# Mutational analysis of a minibinder against an Acinetobacter glutamine amidotransferase domain-containing protein

The target was a glutamine amidotransferase domain-containing protein from Acinetobacter.

Target sequence: METDNKPILIVKLGATFPELSLKIGDFEDWIKIAIASLSCSVTILDAKAYPVLPEPRLFAGIILTGSSAMVTDKEEWSECLKPWLILCANTSIPVLGICYGHQLLADTFGGKVEARKEGVEIGTVTITRSLKSQSDDLFKDLPIAFSAHTVHWQSVTQLPPQAVLLGSSKLDRHHAYRIGNTIWGVQFHPEFSETAMSFYIQHYQDQLIQEGKDPEILHNMITSTNAAHLLLKRFVALCFN

Starting binder sequence: MSEERRSIEPPRDPEALEAYSEFVRSLDEEELRAFLEALRRKGYRAAFRAARKAREAGGKPRRLTLIREFLRR

Structure prediction before any mutation:
């Protein structure tokens, strides 16, 4: 009720490749498209520009984008967000962290982020819901297993003590979680299209070969990710309840 | 990092960073708002002082301590 006219805040933690964004937009554009049918206002905040961090109660909810940065580098713009993210939790404003945002939230609330010893997880992968996800407001109506696009060299290796595991991939146990009642993290990219996933595999193809991956197999495994994509609309719908 | 620029920079030492993180996670809403305002204007040392001042002025050390003890039990 009190959130009916409040915007969704998208906090931009990074950008996709310039070549890709010129063709199909950036992370925040893909998110805006995914939630357009809900007719909510959206405000964009570029974290790397060191903005004045706004009062969380001005927003119905907050979405943190991905980034090519590494949470373990403890960059100043990233570290400065952590007290504000805790304030978001303390004021019970819903937050969804995507990829880098998933890792940043875990790091903020006492979890641990590390480089993946097995190397990158990239492509369209299967996410399997945890048993505890059955009662989770964001995850409860999703299929028990669903496809999602992902690209990451780091993982949350230890969840924050109070976190609830919501979903795993074969290669990353902590793909999705909730902290408290209002903070969600997903390692996969619900905002990615098949076009975006294909571009990432192509962009990294030489590195993938060096890591023992086969880019052709990864491309052939790309599929639609309707359930994962729906998470964006479901999250925003929760923000207005 | 130059000493002249320390007023707005996060702690650089890993142990200090962890202690800072634990302290910030312990703050209630009023204390955290004081922390954030001082952080924006003056940097981390001022933010710590502002949060401690808010805690003392509000009488919150006892109430916050009781909440933490309750959650621990």
């Amino acid at each position: 009720m009190e959130t009916d006219n409040k915007p969704i805040l998208i906090v931009k933690l990074g950008a996709t490749f310039p070549e890709l964004s010129l063709k199909i937009g950036d992370f925040e554009d893909w998110i805006k498209i995914a939630i357009a049918s809900l007719s909510c206002s959206v405000t964009i905040l570029d974290a790397k520009a060191y903005p004045v961090l706004p009062e969380p109660r001005l927003f119905a909810g907050i979405i943190l984008t991905g980034s090519s940065a590494m949470v373990t580098d403890k960059e100043e713009w990233s570290e400065c967000l952590k007290p504000w993210l805790i304030l978001c939790a303390n004021t019970s404003i819903p937050v969804l962290g995507i990829c880098y945002g998933h890792q940043l939230l875990a790091d903020t609330f006492g979890g641990k982020v590390e480089a993946r010893k097995e190397g990158v997880e990239i492509g369209t992968v299967t996410i399997t819901r945890s048993l505890k996800s059955q009662s989770d407001d964001l995850f409860k109506d999703l299929p028990i297993a669903f496809s999602a696009h992902t690209v990451h060299w780091q993982s949350v290796t230890q969840l924050p003590p109070q976190a609830v595991l919501l979903g795993s991939s074969k290669l990353d146990r902590h793909h999705a979680y909730r902290i408290g009642n209002t903070i969600w993290g997903v390692q996969f990219h619900p905002e990615f299209s098949e076009t975006a996933m294909s571009f990432y595999i192509q962009h990294y193809q030489d590195q993938l070969i060096q890591e023992g991956k086969d880019p052709e197999i990864l491309h052939n495994m790309i599929t639609s990710t309707n359930a994962a994509h729906l998470l964006l609309k479901r999250f925003v719908a929760l923000c207005f309840n | 990092m130059s000493e002249e620029r320390r007023s707005i920079e996060p702690p650089r030492d890993p142990e200090a960073l962890e202690a800072y993180s634990e302290f910030v996670r312990s703050l209630d809403e009023e204390e955290l708002r004081a922390f954030l305002e001082a952080l924006r204007r003056k940097g981390y040392r001022a933010a710590f002082r502002a949060a401690r001042k808010a805690r003392e002025a509000g009488g919150k050390p006892r109430r916050l301590t009781l909440i933490r003890e309750f959650l621990r039990r």

All structures and binding outcomes are predictions from computed models and their interface scores, not measurements.

## 1. p.Leu32Phe

The p.Leu32Phe design was inferior by the score to its parent, the starting binder. Leu32, in binder helix 2, had rested against target Ile86 and Leu87, whereas the mutant could not be placed reliably on the target. Phenylalanine is also hydrophobic, so its larger, rigid ring may have been the difficulty.

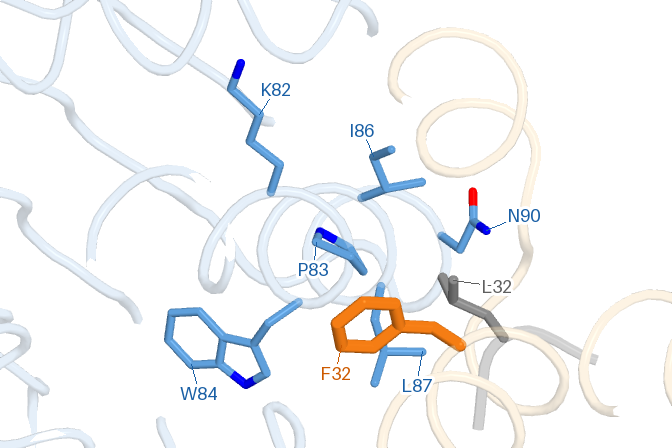
p.Leu32Phe overlaid on the parent pose near target Pro83, Ile86 and Leu87, with the old side chain in gray, the new one in orange and target residues in blue. Here and below, any dashes link polar atoms that lie close in one sampled model; the text follows the consensus of the predictions, so the two can differ.

## 2. p.Leu36Phe

Predicted binding was weaker with p.Leu36Phe. One turn further along helix 2, the parent's Leu36 met a nonpolar patch formed by target Pro83, Trp84 and Leu87. No dependable arrangement emerged with phenylalanine, suggesting that this patch also accommodated a branched aliphatic side chain better than a ring.

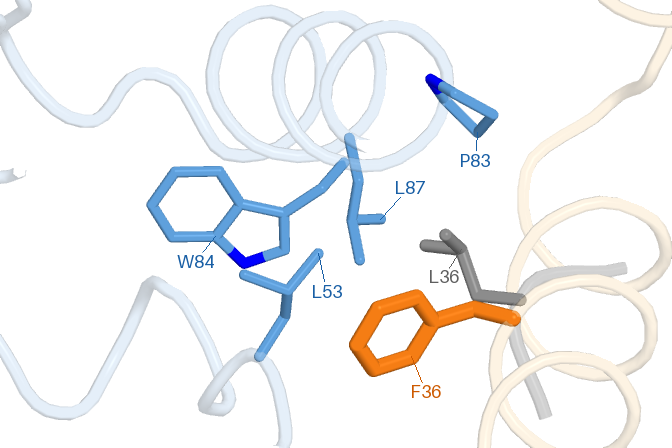
p.Leu36Phe beside target Leu53, Pro83, Trp84 and Leu87.

## 3. p.Leu32Asn

The mutation p.Leu32Asn was predicted to impair binding, and the binder's position became uncertain. Asparagine is close to leucine in size, but its polar amide is a poor partner for target Ile86 and Leu87. Together with design 1, this implied that binder position 32 depended on both shape and hydrophobicity.

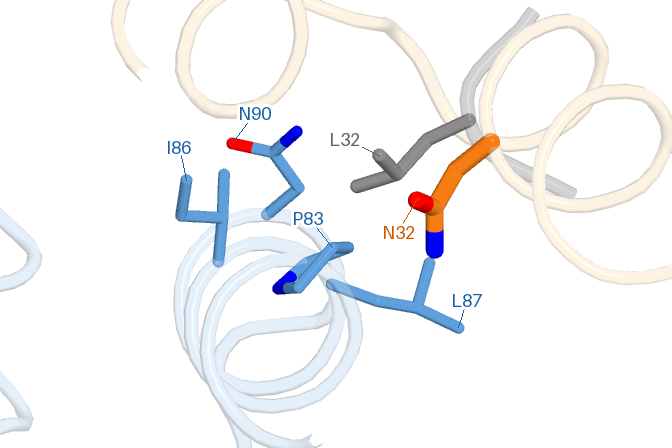
p.Leu32Asn superposed on the parent pose, with target Pro83, Ile86, Leu87 and Asn90.

## 4. p.Arg25Tyr

With p.Arg25Tyr, the design scored below the parent. Arg25, in binder helix 1, had formed a hydrogen bond to the backbone of target Thr108 and lain against Phe109. The mutant complex was not modeled with confidence; tyrosine probably could not reproduce the flexible reach and donor geometry of arginine.

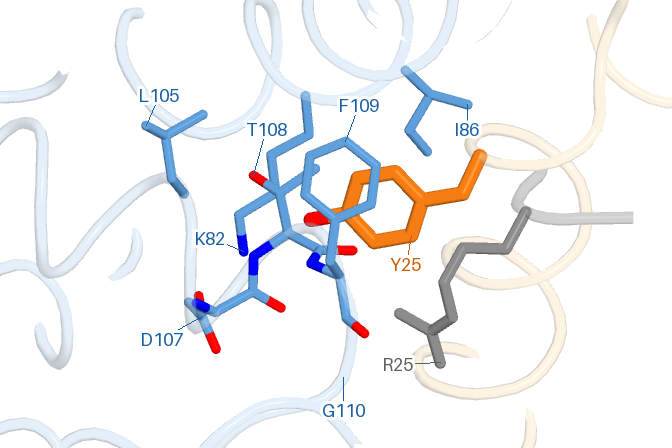
p.Arg25Tyr overlaid on the parent pose near target Asp107, Thr108 and Phe109.

## 5. p.Leu36Pro + p.Tyr44Phe

The pair p.Leu36Pro + p.Tyr44Phe weakened predicted binding and left no reliable placement. In the parent, Leu36 engaged target Pro83, Trp84 and Leu87, while Tyr44, in helix 3, only grazed target Glu79 and Cys80. Proline could both reduce packing and distort helix 2, but its effect was not separated from the loss of the tyrosine hydroxyl.

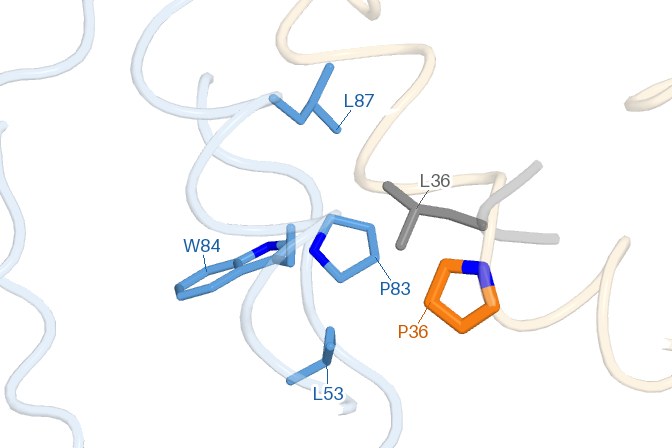
p.Leu36Pro superposed on the parent pose, with target Pro83, Trp84 and Leu87.

## 6. p.Arg40Val

By the score, p.Arg40Val was inferior to the parent. Arg40 had extended from binder helix 2 to target Val52, and the mutant had no well-defined binding mode. Although nonpolar, valine may have been too short to keep this contact, and its β-branching is also less favorable in a helix.

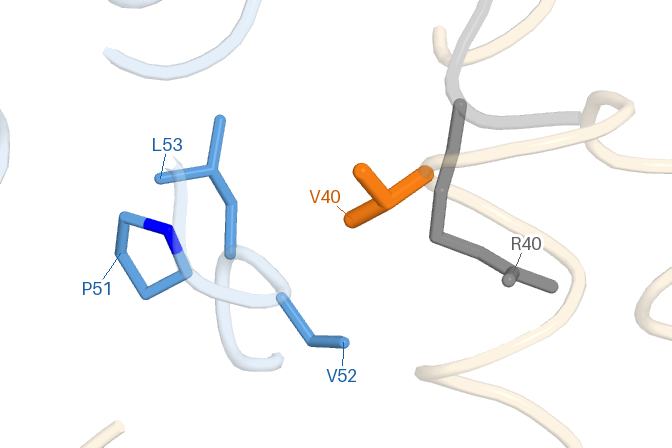
p.Arg40Val near target Pro51, Val52 and Leu53.

## 7. p.Arg33Val

Introducing p.Arg33Val was predicted to impair binding. Arg33, in binder helix 2, had formed a salt bridge with target Glu55 and leaned on Leu87, despite the nearby positive charge of target Arg57. The mutant could not be positioned with confidence. Losing the ion pair and the long side chain plausibly outweighed any relief of repulsion.

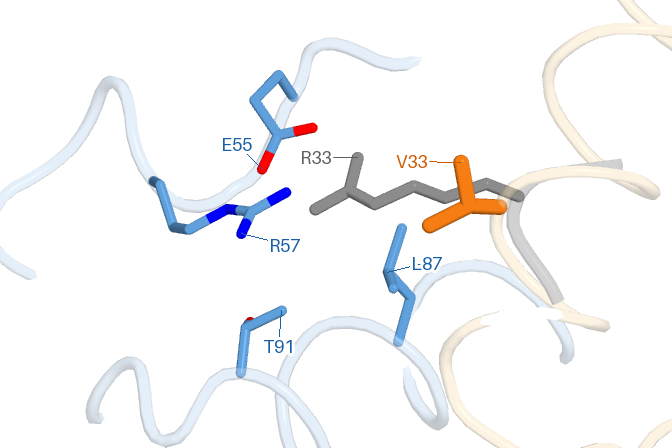
p.Arg33Val with target Glu55, Arg57, Leu87 and Thr91.

## 8. p.Tyr20Phe + p.Val24Phe

Predicted binding was weaker for p.Tyr20Phe + p.Val24Phe, so the starting binder remained the parent. In its helix 1, Tyr20 lightly brushed target Glu79 and Pro83, and Val24 sat against target Pro83 and Ile86. The double mutant gave no trustworthy complex. Crowding at position 24 or removal of the hydroxyl at position 20 could have been responsible.

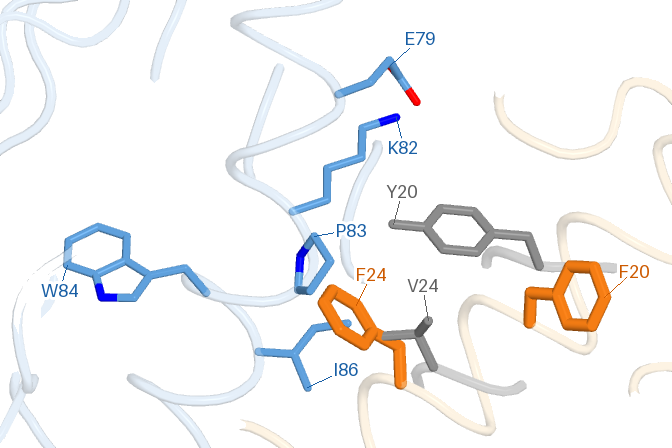
p.Tyr20Phe + p.Val24Phe overlaid on the parent pose near target Glu79, Pro83 and Ile86.

## 9. p.Leu17Arg + p.Glu29Ser

The p.Leu17Arg + p.Glu29Ser design was far superior by the score and became the parent. In binder helix 1, Leu17 had made only marginal contact with target Glu79, whereas Arg17 formed a salt bridge with it. In helix 2, Glu29 had paired with target Arg57 and rested on Thr91; Ser29 merely skimmed target Leu87, Asn90 and Thr91. Contact with target Ile86 also passed from binder Val24 to Arg25.

Placing a positive charge beside an acidic stretch of the target was a plausible source of the gain, although this design alone could not apportion it between the mutations.

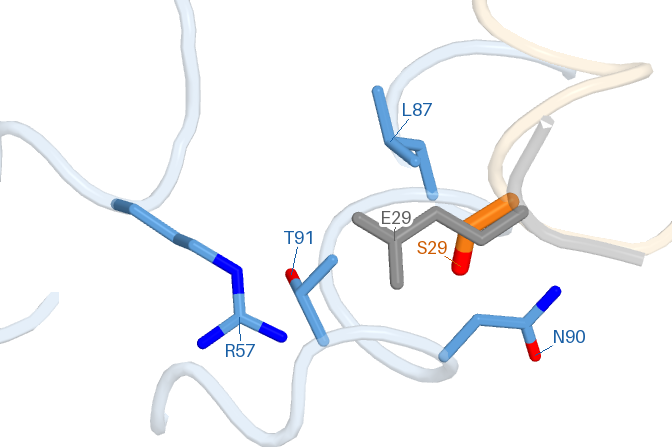
p.Glu29Ser beside target Arg57, Leu87, Asn90 and Thr91.

## 10. p.Phe70Ala

Predicted binding was essentially unchanged by p.Phe70Ala, which was not retained. Neither side chain made a persistent target contact from this position in binder helix 4, consistent with a site outside the interface.

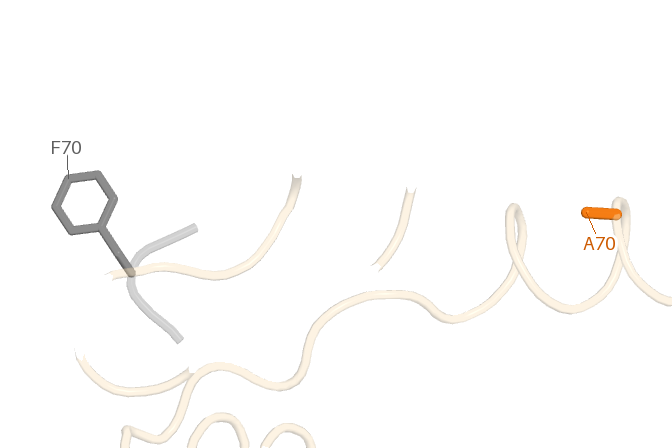
p.Phe70Ala with the parent laid onto the new pose and no target residue close enough to draw.

## 11. p.Val24Leu

The mutation p.Val24Leu was predicted to improve binding and was carried forward. Like valine, Leu24 in binder helix 1 lay against target Pro83, while binder Arg25 lost its contact with target Ile86. No new partner accounted for the gain. Leucine may have fitted the proline ring better or stabilized the helix.

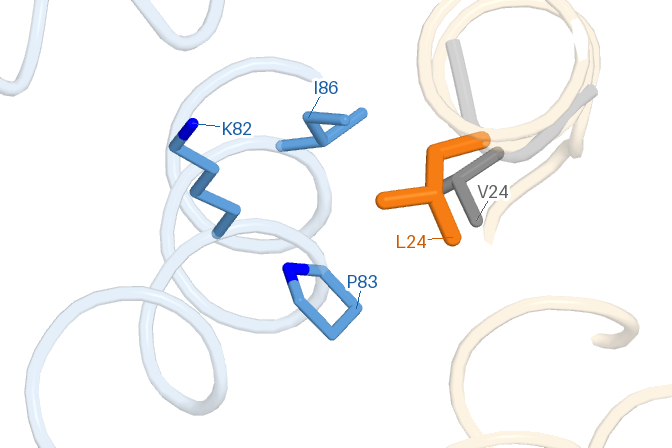
p.Val24Leu next to target Lys82, Pro83 and Ile86.

## 12. p.Ala38Val

Predicted binding was stronger with p.Ala38Val, and this design became the parent. Position 38, in binder helix 2, had no stable target contact before or after. Elsewhere, binder Leu39 gained contact with target Cys80 and binder Tyr44 with target Glu76 and Glu79, while binder Pro10 parted from Glu79. The larger side chain presumably acted indirectly, perhaps by adjusting how helices 2 and 3 faced the target.

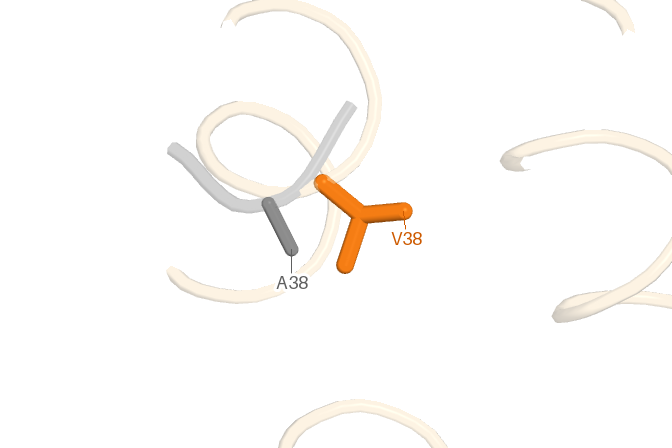
p.Ala38Val, with no target residue near enough to be shown.

## 13. p.Glu37Arg

The charge reversal p.Glu37Arg was inferior by the score and was discarded. Neither residue engaged the target steadily from this helix 2 position. However, binder Tyr44 lost its packing with target Glu76 and Glu79, and binder Pro10 returned to Glu79. This partial undoing of the changes in design 12 suggested that the seating of Tyr44 mattered.

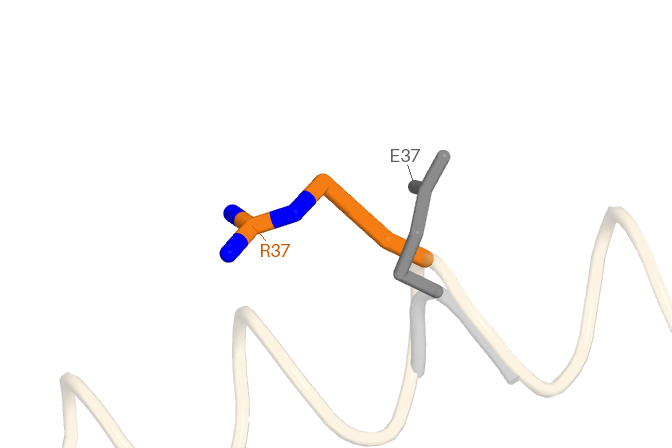
p.Glu37Arg, with no target residue within drawing range.

## 14. p.Ser29Glu

The reversion p.Ser29Glu scored about level with the parent, which kept Ser29. Binder Glu29 restored the salt bridge to target Arg57 and met target Leu87, and binder Leu36 also regained Leu87. The cost of desolvating the charges may have offset these contacts. This result pointed to p.Leu17Arg as the likelier contributor in design 9, although the background had since changed.

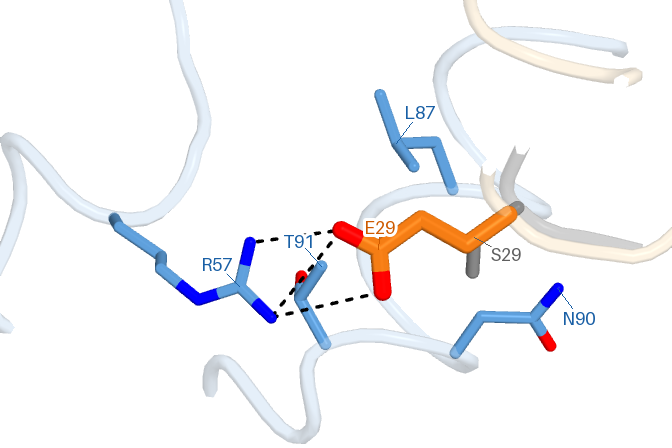
p.Ser29Glu near target Arg57, Leu87, Asn90 and Thr91.

## 15. p.Arg68Leu

No appreciable change in predicted binding followed p.Arg68Leu, and the parent was kept. This position in binder helix 4 lacked lasting target contacts with either residue, which probably explained why removing its charge mattered little.

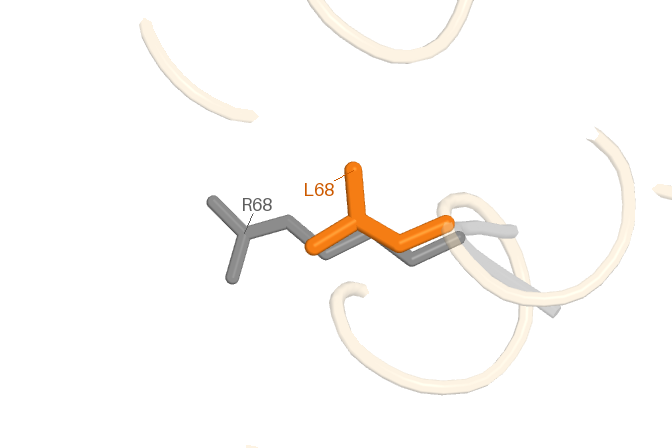
p.Arg68Leu, too far from the target for any of its residues to be drawn.

## 16. p.Ser29Glu + p.Phe70Ala

The combination p.Ser29Glu + p.Phe70Ala was comparable to the parent by the score and was not adopted. Binder Glu29 again paired with target Arg57 and contacted Leu87, while position 70 stayed out of the interface. Mutations that had been neutral separately thus showed no joint benefit.

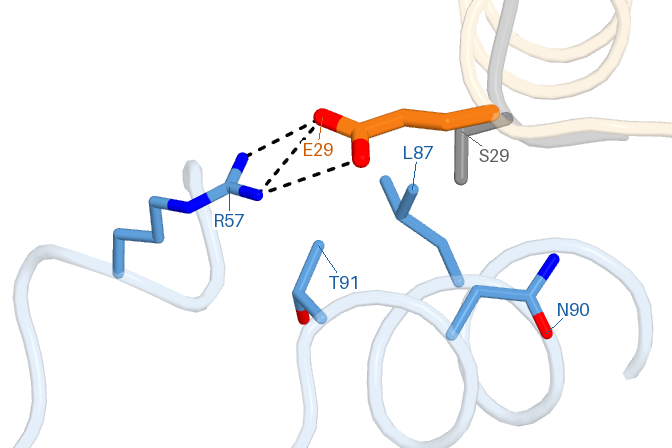
p.Ser29Glu in the double mutant, with target Arg57, Leu87, Asn90 and Thr91.

## 17. p.Phe35Leu

With p.Phe35Leu, predicted binding stayed about the same, and the parent was retained. Phe35, in binder helix 2, had contacted target Pro83, whereas leucine had no consistent partner. That contact appeared dispensable, perhaps because binder Leu24 and Leu36 also covered Pro83.

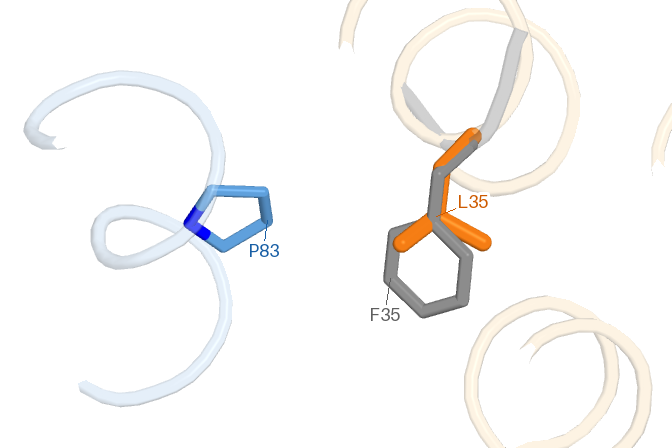
p.Phe35Leu beside target Pro83.

## 18. p.Leu24Trp

Predicted binding was much weaker with p.Leu24Trp, which was rejected. Binder Trp24 still met target Pro83, but the surrounding contacts shifted. Hydrogen bonds appeared from binder Arg17 to the backbone of target Asp73 and between binder Ser21 and target Lys82. Meanwhile, binder Glu18 approached the similarly charged target Asp107, and binder Tyr44 lost target Glu79. The bulky indole probably displaced helix 1, at a cost that the new hydrogen bonds did not repay.

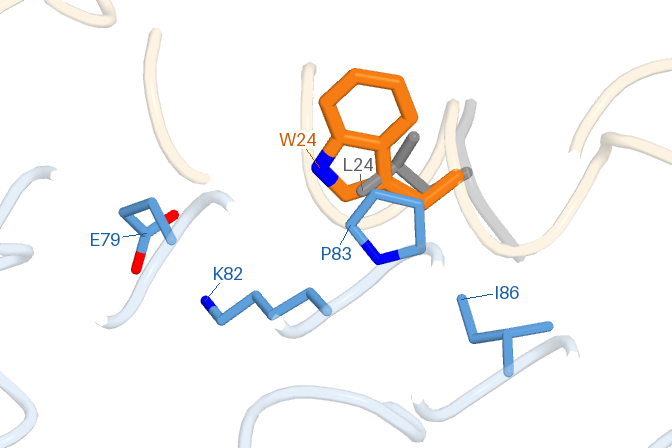
p.Leu24Trp with target Glu79, Lys82, Pro83 and Ile86.

## Final design and target preferences

Design 12 was the best overall. It carried p.Leu17Arg + p.Val24Leu + p.Glu29Ser + p.Ala38Val, was far superior to the starting binder by the score, and had a confidently modeled interface.

Final binder sequence: MSEERRSIEPPRDPEAREAYSEFLRSLDSEELRAFLEVLRRKGYRAAFRAARKAREAGGKPRRLTLIREFLRR

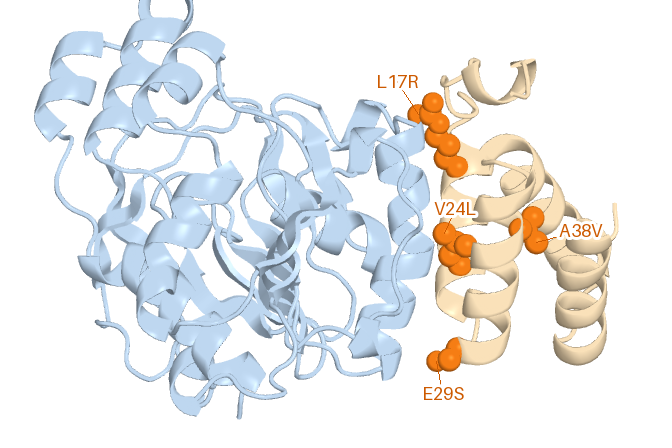
The final complex, with the target in pale blue, the binder in pale orange and side chains that differ from the start as orange spheres.

The predictions favored leucines at binder positions 24, 32 and 36, covering the nonpolar helical face formed by target Pro83, Trp84, Ile86 and Leu87. Size appeared to matter: leucine surpassed both valine and tryptophan at 24, and phenylalanine at 32 and 36.

Around this center, the models favored long, basic side chains. Binder Arg25 reached target Thr108 and Phe109, Arg33 paired with target Glu55, and Arg40 met target Val52. Arg17 arrived with the largest gain, although in the final model it lay against target Lys74 rather than bridging to Glu79. Val38 seemed to help indirectly, accompanying closer packing of binder Leu39 and Tyr44 in the region of target Glu76, Glu79 and Cys80. Binder positions 29, 35, 68 and 70 tolerated the alternatives tested.

The predictions argued against aromatic bulk at the central leucines, a polar residue at 32, replacement of the arginines at 25, 33 and 40, and charge reversal at 37. Proline at 36 was probably also unfavorable, although it was tested only in combination.